# Substitutions in a minibinder against an AMP-binding enzyme domain

A lysine ringed by binder side chains marked the site on this target, an AMP-binding enzyme C-terminal domain-containing protein from Desulfallaceae. Every structure and effect on binding described here was computed rather than measured.

Target sequence: MTDTLSPNTLVLQVRKMEKALITHPNVADAVVIPQHSPAGEQRIRAFVEPADPPPSAESILAHFKNDWPDIQVPVDIIFKSIPRTPSGKVIRQQLLDS

Starting 85-residue minibinder: HNVSPAMTFILLRYFYAILNSVEDLADRYLAKGRVSRGAMERLLREVEGMVDRKLSEYGVTEPEIRRNVKSLARAYAEYYVELNQ

Folding the sequences together gives this model.
Amino acid sequence: MTDTLSPNTLVLQVRKMEKALITHPNVADAVVIPQHSPAGEQRIRAFVEPADPPPSAESILAHFKNDWPDIQVPVDIIFKSIPRTPSGKVIRQQLLDS
Amino acid sequence: HNVSPAMTFILLRYFYAILNSVEDLADRYLAKGRVSRGAMERLLREVEGMVDRKLSEYGVTEPEIRRNVKSLARAYAEYYVELNQ
């Protein structure tokens, strides 16, 4: 039995995760984006711009599991700089293409 | 309510195309102070209108897609205001 999240739930979930990451002392910036295939496979991609000292992927995953122990959607941690406009909005195309 | 995997894929692509616009609109309300119940109702109506205009510009006419993107944008706007006040 596949346990998939509704679009509303998935979007709200990833925004909550993003907020939590931005408060992490080893995270300089973060964007969390859902990935949903036409076939219904769901993943969460957490793009993390590391601070100094950088976090480990394991510490980030542990942080998520602590706050949301029932998440069954796979979470990928991707370290990179977060491209933003001068107003602070994420440049989604550059985030996903680079 | 049940949304097919294919519909979910489409809804997420359109919602993320308008995400910044939803946040910009909500930010204008937040800049005026705490968002009252009445202000929230006005914001949500403006969000729906903005989504309709954006989807029309994208050539999206399917009522199911339009309804679901508006529903998602409304739910997100409400959460976003709650998070930031």
């Amino acid at each position: 039995m596949t346990d998939t999240l509704s679009p509303n739930t998935l979007v709200l979930q990833v925004r909550k995760m993003e907020k939590a990451l931005i408060t992490h002392p080893n995270v300089a910036d973060a964007v969390v984006i859902p990935q949903h295939s036409p076939a219904g496979e769901q993943r969460i991609r957490a793009f993390v711009e590391p601070a100094d000292p950088p976090p480990s992927a394991e510490s980030i995953l542990a942080h998520f599991k602590n706050d949301w122990p029932d998440i069954q959607v796979p979470v990928d941690i991707i370290f990179k700089s977060i491209p933003r406009t001068p107003s602070g909005k994420v440049i989604r195309q550059q985030l996903l293409d680079s | 309510h049940n949304v097919s995997p294919a519909m979910t894929f489409i809804l997420l692509r359109y919602f993320y195309a308008i995400l910044n616009s939803v946040e910009d609109l909500a930010d204008r309300y937040l800049a005026k102070g705490r968002v009252s119940r009445g202000a929230m109702e006005r914001l949500l109506r403006e969000v729906e209108g903005m989504v309709d205009r954006k989807l029309s510009e994208y050539g999206v006419t399917e009522p199911e897609i339009r309804r679901n993107v508006k529903s998602l944008a409304r739910a997100y706007a409400e959460y976003y205001v709650e998070l930031n006040q």

Binder helix 1 ran from target Pro7 and His36 to that lysine, Lys89, while helix 3 lay along the target helix bearing Arg15. Each trial was compared with the working design, the best so far, initially the starting sequence.

Trial 1. P5A/F9I/F15Y altered helix 1, where Pro5 touched target Ala39 and Gly40, Phe9 target Ser37 and Pro38, and Phe15 target Val11. The variant came out far behind in the prediction. It had no reliable placement on the target, and no single substitution could be blamed.

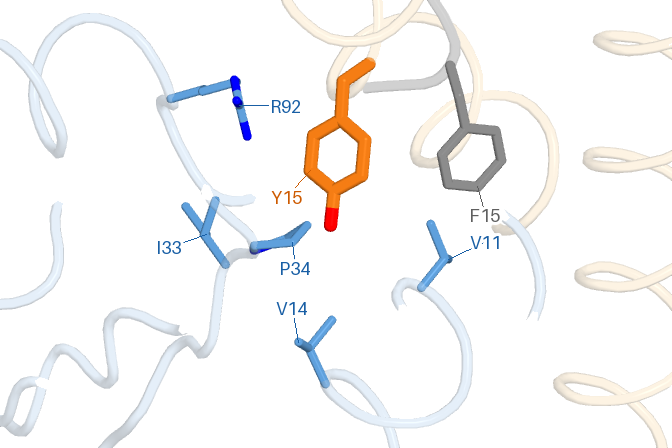
F15Y overlaid on the earlier pose near target Val11, with the old side chain gray, the new orange and target residues blue. Only one of the repeated predictions is pictured each time, with dashes for its possible hydrogen bonds; the text goes by what most predictions agree on, which may be fewer bonds.

Trial 2. F9I/L12A/E23M replaced binder Phe9, along with Leu12, which rested on target His36, and Glu23, which paired with target Arg15. By the model, binding became far less likely. No dependable complex emerged, perhaps because nonpolar bulk and a salt bridge were removed together.

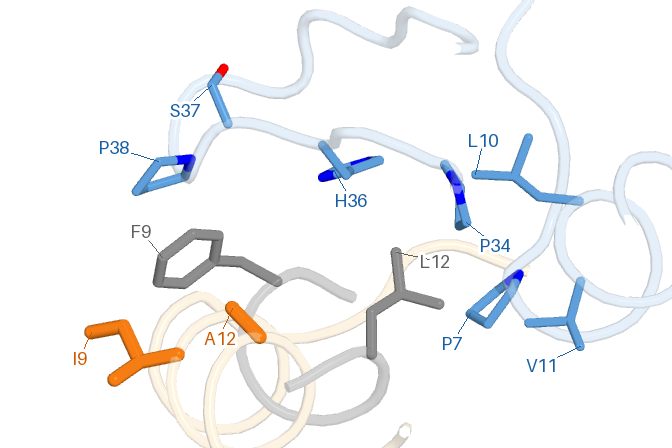
L12A and F9I overlaid on the earlier pose near target His36, Ser37 and Pro38.

Trial 3. Y16F/D24E/Y76F removed the hydroxyls of binder Tyr16, beside target Pro34 and Arg92, and Tyr76, hydrogen-bonded to target Arg15. It also lengthened Asp24, a partner of target Lys89. These substitutions were predicted to destabilize the complex greatly. The arrangement became uncertain, suggesting that a hydroxyl or the acid's reach mattered.

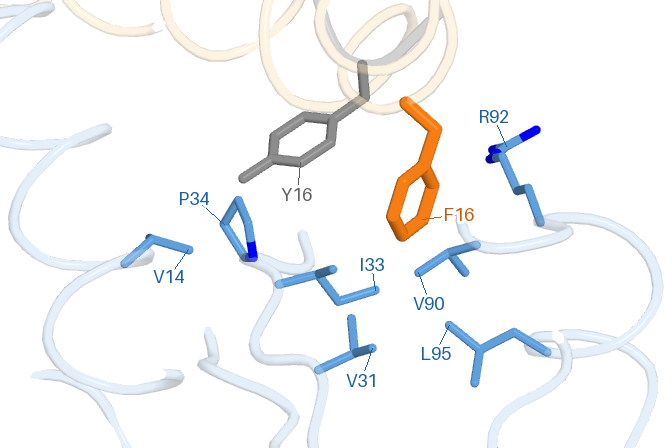
Y16F near target Ile33, Pro34 and Arg92.

Trial 4. L19M changed a helix 1 leucine that only grazed target Arg15. The variant fell far behind in the prediction. No convincing pose remained, which so faint a contact did not explain.

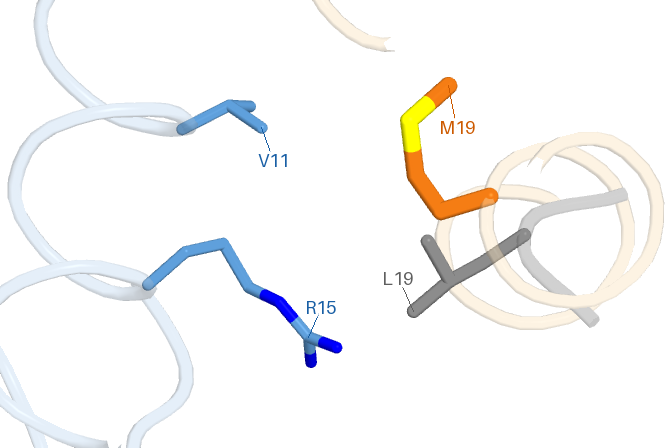
L19M overlaid on the earlier pose near target Val11 and Arg15.

Trial 5. T8M/F9N/L72M replaced binder Thr8, against target Pro7 and His36; Phe9, against target Ser37 and Pro38; and Leu72, against target Pro7, Asn8 and Val11. The set was predicted to stabilize the complex greatly and entered the working design. Met8 additionally reached target Leu10, Asn9 met target His36, and Met72 added a backbone hydrogen bond to target Asn8. Binder Leu12 shifted toward target Leu10 and Pro34. Flexible methionines may have filled the surface better, but no substitution was tested alone.

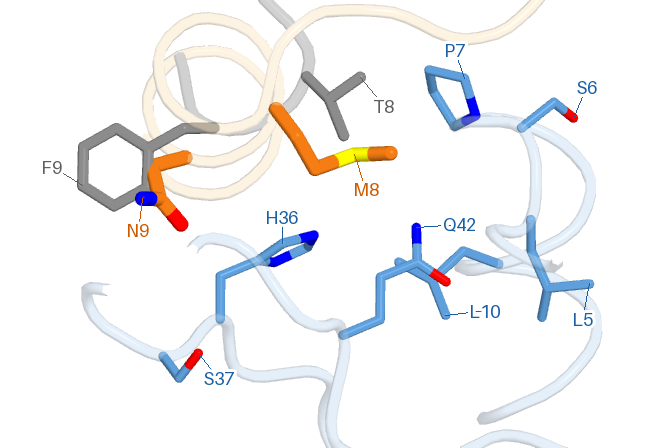
T8M and F9N near target Pro7, Leu10 and His36.

Trial 6. L19D put an acid in place of binder Leu19, which now lacked a steady contact. This came out far ahead in the prediction and was carried forward. Asp19 only brushed target Arg92, but binder Arg13 gained target Leu96 and Asp97, and binder Asn2 gained target Thr4, while some packing on target Leu10 and Pro34 disappeared. A short acid may have suited the basic surroundings better than leucine or methionine, letting the helix resettle.

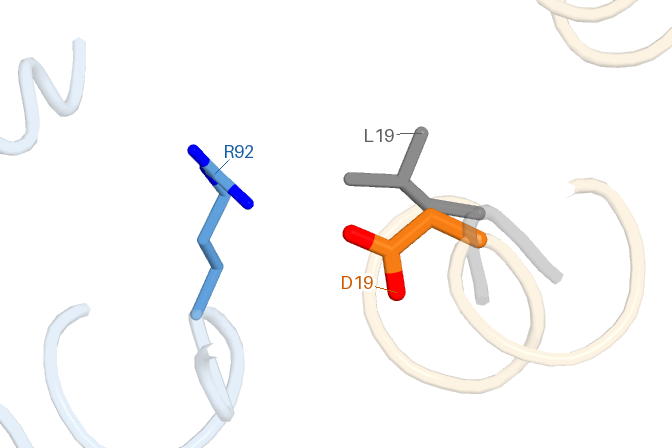
L19D near target Arg92.

Trial 7. H1L/Y76E/Y79M changed binder His1, loosely beside target Ser6 and Pro7; Tyr76, on target Arg15; and Tyr79, across target Leu12, Arg15 and Lys16. The model made binding far less likely. Glu76 formed a salt bridge with target Arg15, but Met79 missed target Lys16. The new charge pair apparently could not replace broad aromatic packing.

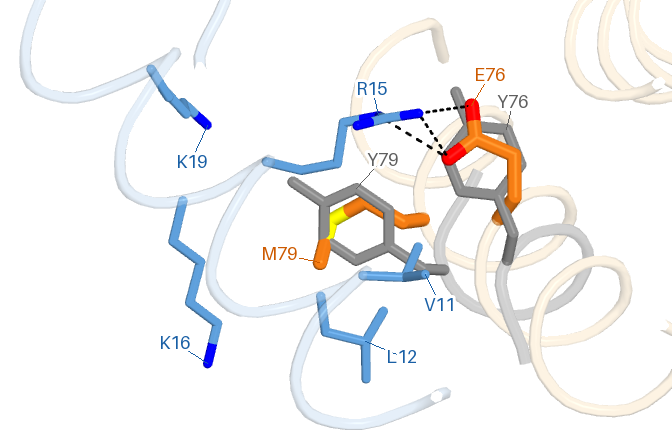
Y79M and Y76E near target Leu12, Arg15 and Lys16.

Trial 8. L12I/E23W/S71N replaced binder Leu12, on target Pro34; Glu23, now bridging target Arg15 and Lys89; and Ser71, hydrogen-bonded to target Asn8. The variant came out behind in the prediction. Ile12 kept its contact, but Trp23 merely leaned on target Lys89, Asn71 lost the hydrogen bond, and binder Asp27 lost its salt bridge. Those polar losses were the likely cost.

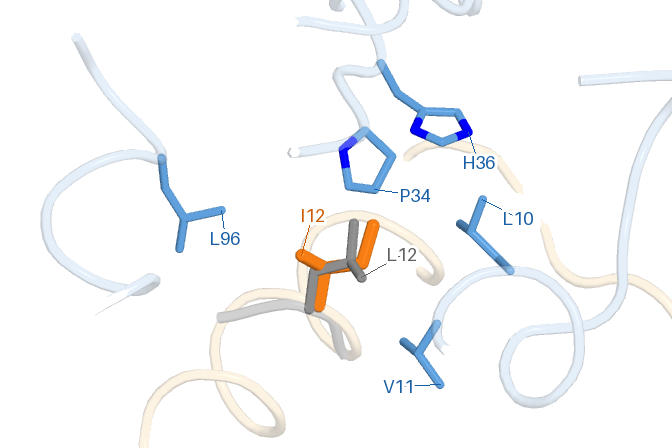
L12I near target Leu10, Pro34 and His36.

Trial 9. L12G/Y16R/D24K changed binder Leu12, on target Pro34; Tyr16, now among target Ile33, Arg92, Gln93 and Leu96; and Asp24, paired with target Lys89. Strong destabilization was predicted. The binder found no clear seat, plausibly because glycine removed packing and the new positive charges faced basic target residues.

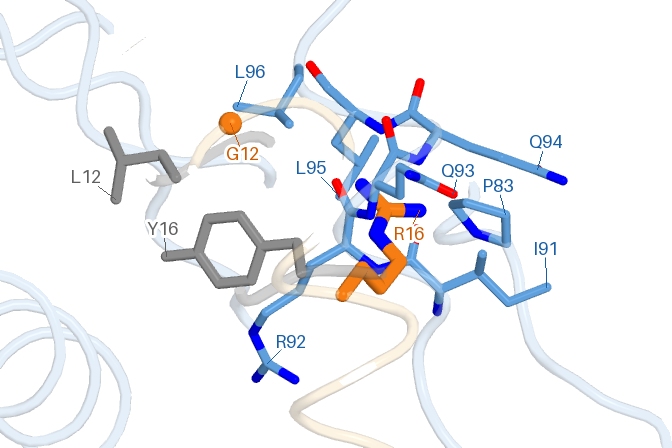
Y16R and L12G overlaid on the earlier pose near target Arg92, Gln93 and Leu96.

Trial 10. M8W/E23W/M72Q replaced binder Met8, on target Pro7, Leu10 and His36; the bridging Glu23; and Met72, on target Pro7, Asn8 and Val11. The prediction put this variant far behind. Trp8 spread further and hydrogen-bonded to the backbone of target Pro34, but Trp23 lost the salt bridges and Gln72 retained only target Pro7. These losses probably outweighed any gain.

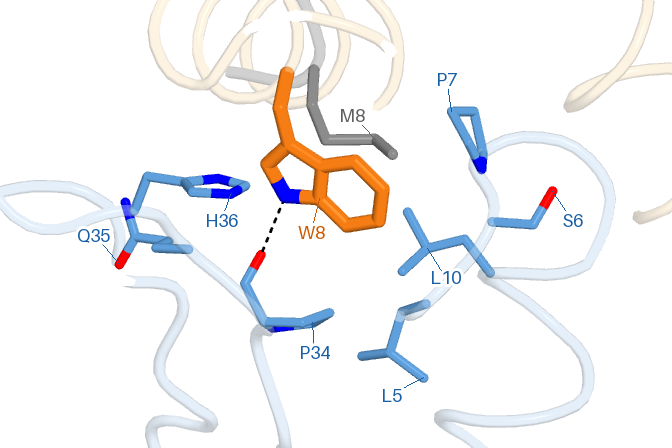
M8W near target Pro7, Leu10, Pro34 and His36.

Trial 11. L12K/N20S/L83E altered binder Leu12, on target Pro34; Asn20, touching target Lys89 and hydrogen-bonded to the backbone of target Val90; and Leu83, on target Lys19. Binding was less likely, by the model. Lys12 bonded to the target backbone and Glu83 paired with target Lys19. However, the shorter Ser20 lost its hydrogen bond and binder Glu23 released target Lys89, which may have mattered more.

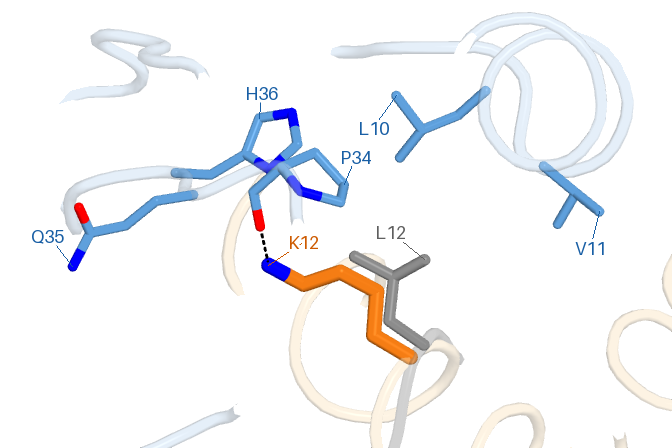
L12K near target Pro34, Gln35 and His36.

Trial 12. Y16Q exchanged only the binder ring lying among target Ile33, Arg92, Gln93 and Leu96. It was predicted to destabilize the complex greatly. Gln16 made only glancing contacts, and binder Arg13 lost target Leu96 and Asp97. The broad ring probably anchored this stretch of helix as a slim, polar amide could not.

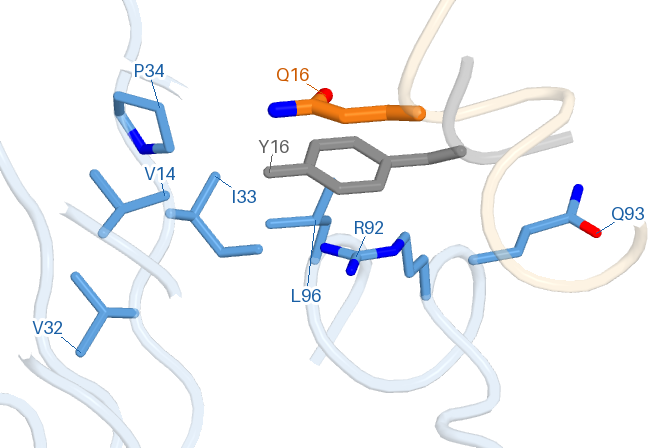
Y16Q near target Ile33, Arg92, Gln93 and Leu96.

Trial 13. Y16D/D19E/D27G replaced the same tyrosine, lengthened binder Asp19 near target Arg92, and removed the Asp27 side chain paired with target Lys89. The variant was far less likely to bind, by the model. Its placement was unreliable; losing the ring may have sufficed, so the other substitutions could not be judged.

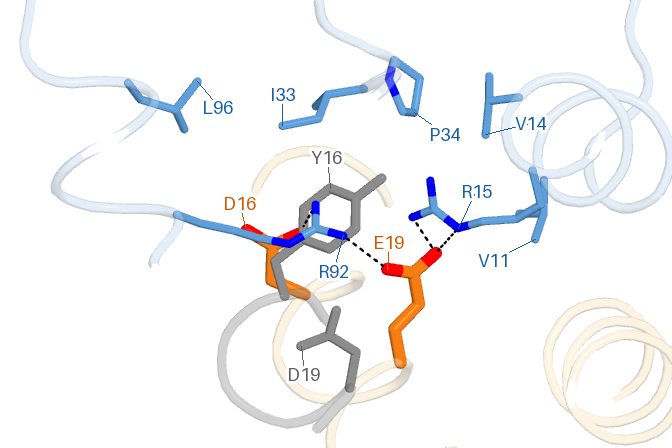
Y16D and D19E near target Arg15, Ile33 and Arg92.

Trial 14. R13K/Y76R/Y79R changed binder Arg13, on target Leu96 and Asp97, and the helix 3 tyrosines against target Arg15. This set landed far behind in the prediction. No trustworthy pose resulted, possibly because target Arg15, Lys16 and Lys19 repelled the new arginines.

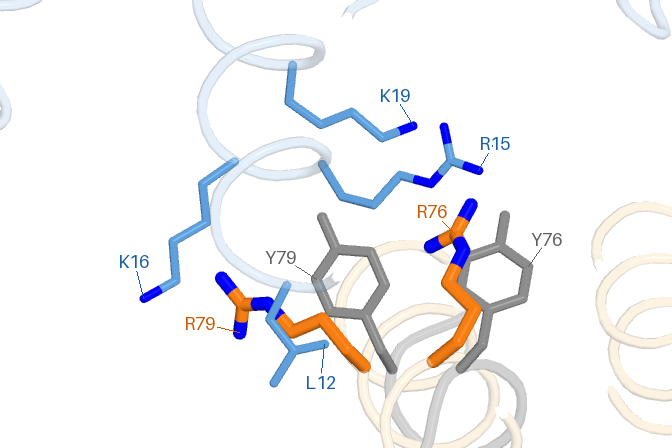
Y79R and Y76R near target Arg15, Lys16 and Lys19.

Trial 15. E82R reversed a charge on helix 3 at a position without a lasting target contact. The prediction was essentially unchanged, and the working design stood. Arg82 also found no partner, which probably explained the indifference.

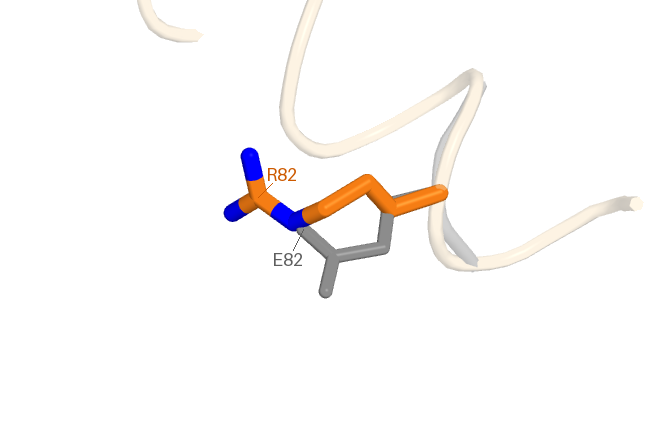
E82R, with no target residue close enough to draw.

Trial 16. N20I/E23D/S71Y replaced binder Asn20 and Ser71, hydrogen-bonded to target Val90 and Asn8 respectively, and shortened Glu23 between target Arg15 and Lys89. The complex was predicted to be far less stable. No well-defined pose survived, suggesting that these polar links depended on side-chain length and chemistry.

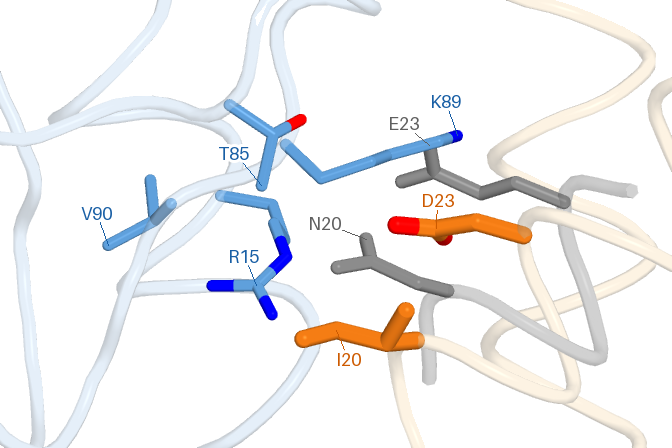
N20I and E23D near target Arg15, Lys89 and Val90.

Trial 17. S21D/G49A/L83E changed binder Ser21 and Gly49, neither in steady contact, and Leu83, on target Lys19. The variant came out about level in the prediction and was not kept. Glu83 retained the packing and added a salt bridge, whose benefit may have been offset by the cost of shedding water.

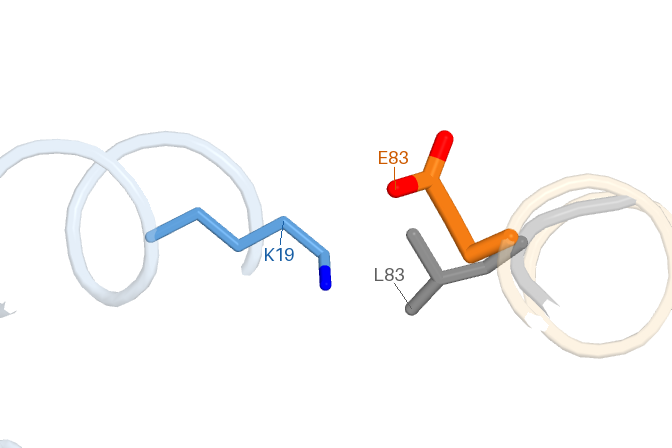
L83E near target Lys19.

Trial 18. Y79Q replaced the helix 3 ring spanning target Leu12, Arg15 and Lys16. It was predicted to destabilize the complex. Gln79 held only target Leu12, adding a hydrogen bond to its backbone, which seemingly did not repay the lost packing along the basic side chains.

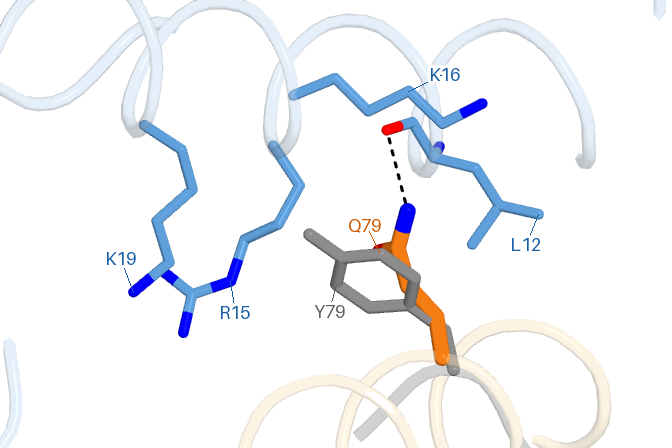
Y79Q near target Leu12, Arg15 and Lys16.

Trial 19. R28A/E57G/L83E trimmed binder Arg28 and Glu57, which had no steady target partners, and again replaced Leu83 beside target Lys19. Binding was about as likely as before, by the model, so the working design stayed. Glu83 formed its salt bridge and binder Met72 lost target Val11, apparently with little net effect.

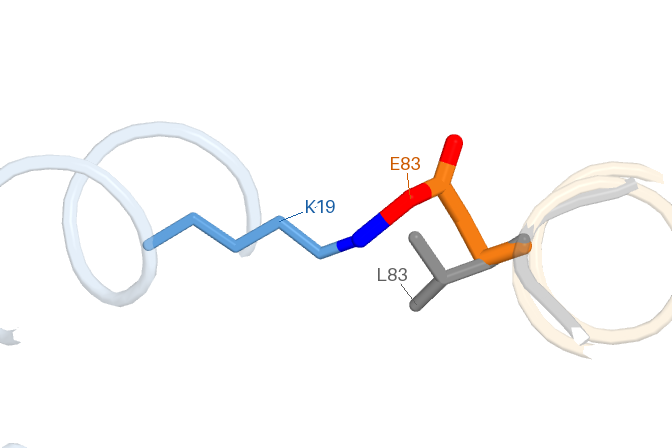
L83E beside target Lys19.

The best design overall carried T8M/F9N/L19D/L72M from trials 5 and 6. It came out far ahead of the start in the prediction, with a confidently modelled interface.

Final sequence: HNVSPAMMNILLRYFYAIDNSVEDLADRYLAKGRVSRGAMERLLREVEGMVDRKLSEYGVTEPEIRRNVKSMARAYAEYYVELNQ

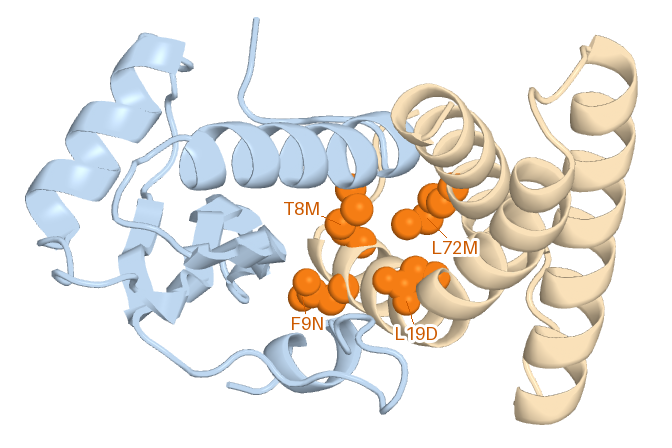
The whole final complex, with the target pale blue, the binder pale orange and side chains differing from the start as orange spheres.

On binder helix 1, the predictions favored tyrosine at 16 against target Ile33, Arg92, Gln93 and Leu96, and aspartate at 19, each supported by a single substitution. Grouped substitutions suggested keeping binder Leu12 on target Pro34, Arg13 by target Asp97, Asn20 for the backbone of target Val90, and acids at 23, 24 and 27 around target Lys89. Binder Met8, Asn9 and Met72 were favored as a set around target Pro7 and His36.

On helix 3, the predictions favored tyrosine at 79 and, less directly, at 76, both against target Arg15, with Ser71 bonding to target Asn8. Binder position 83 and the tested positions outside the interface tolerated change without benefit. The changes to avoid, by the model, were removing these tyrosine rings, placing positive charges opposite the target's basic residues, and trading established packing or polar links for a new bond elsewhere.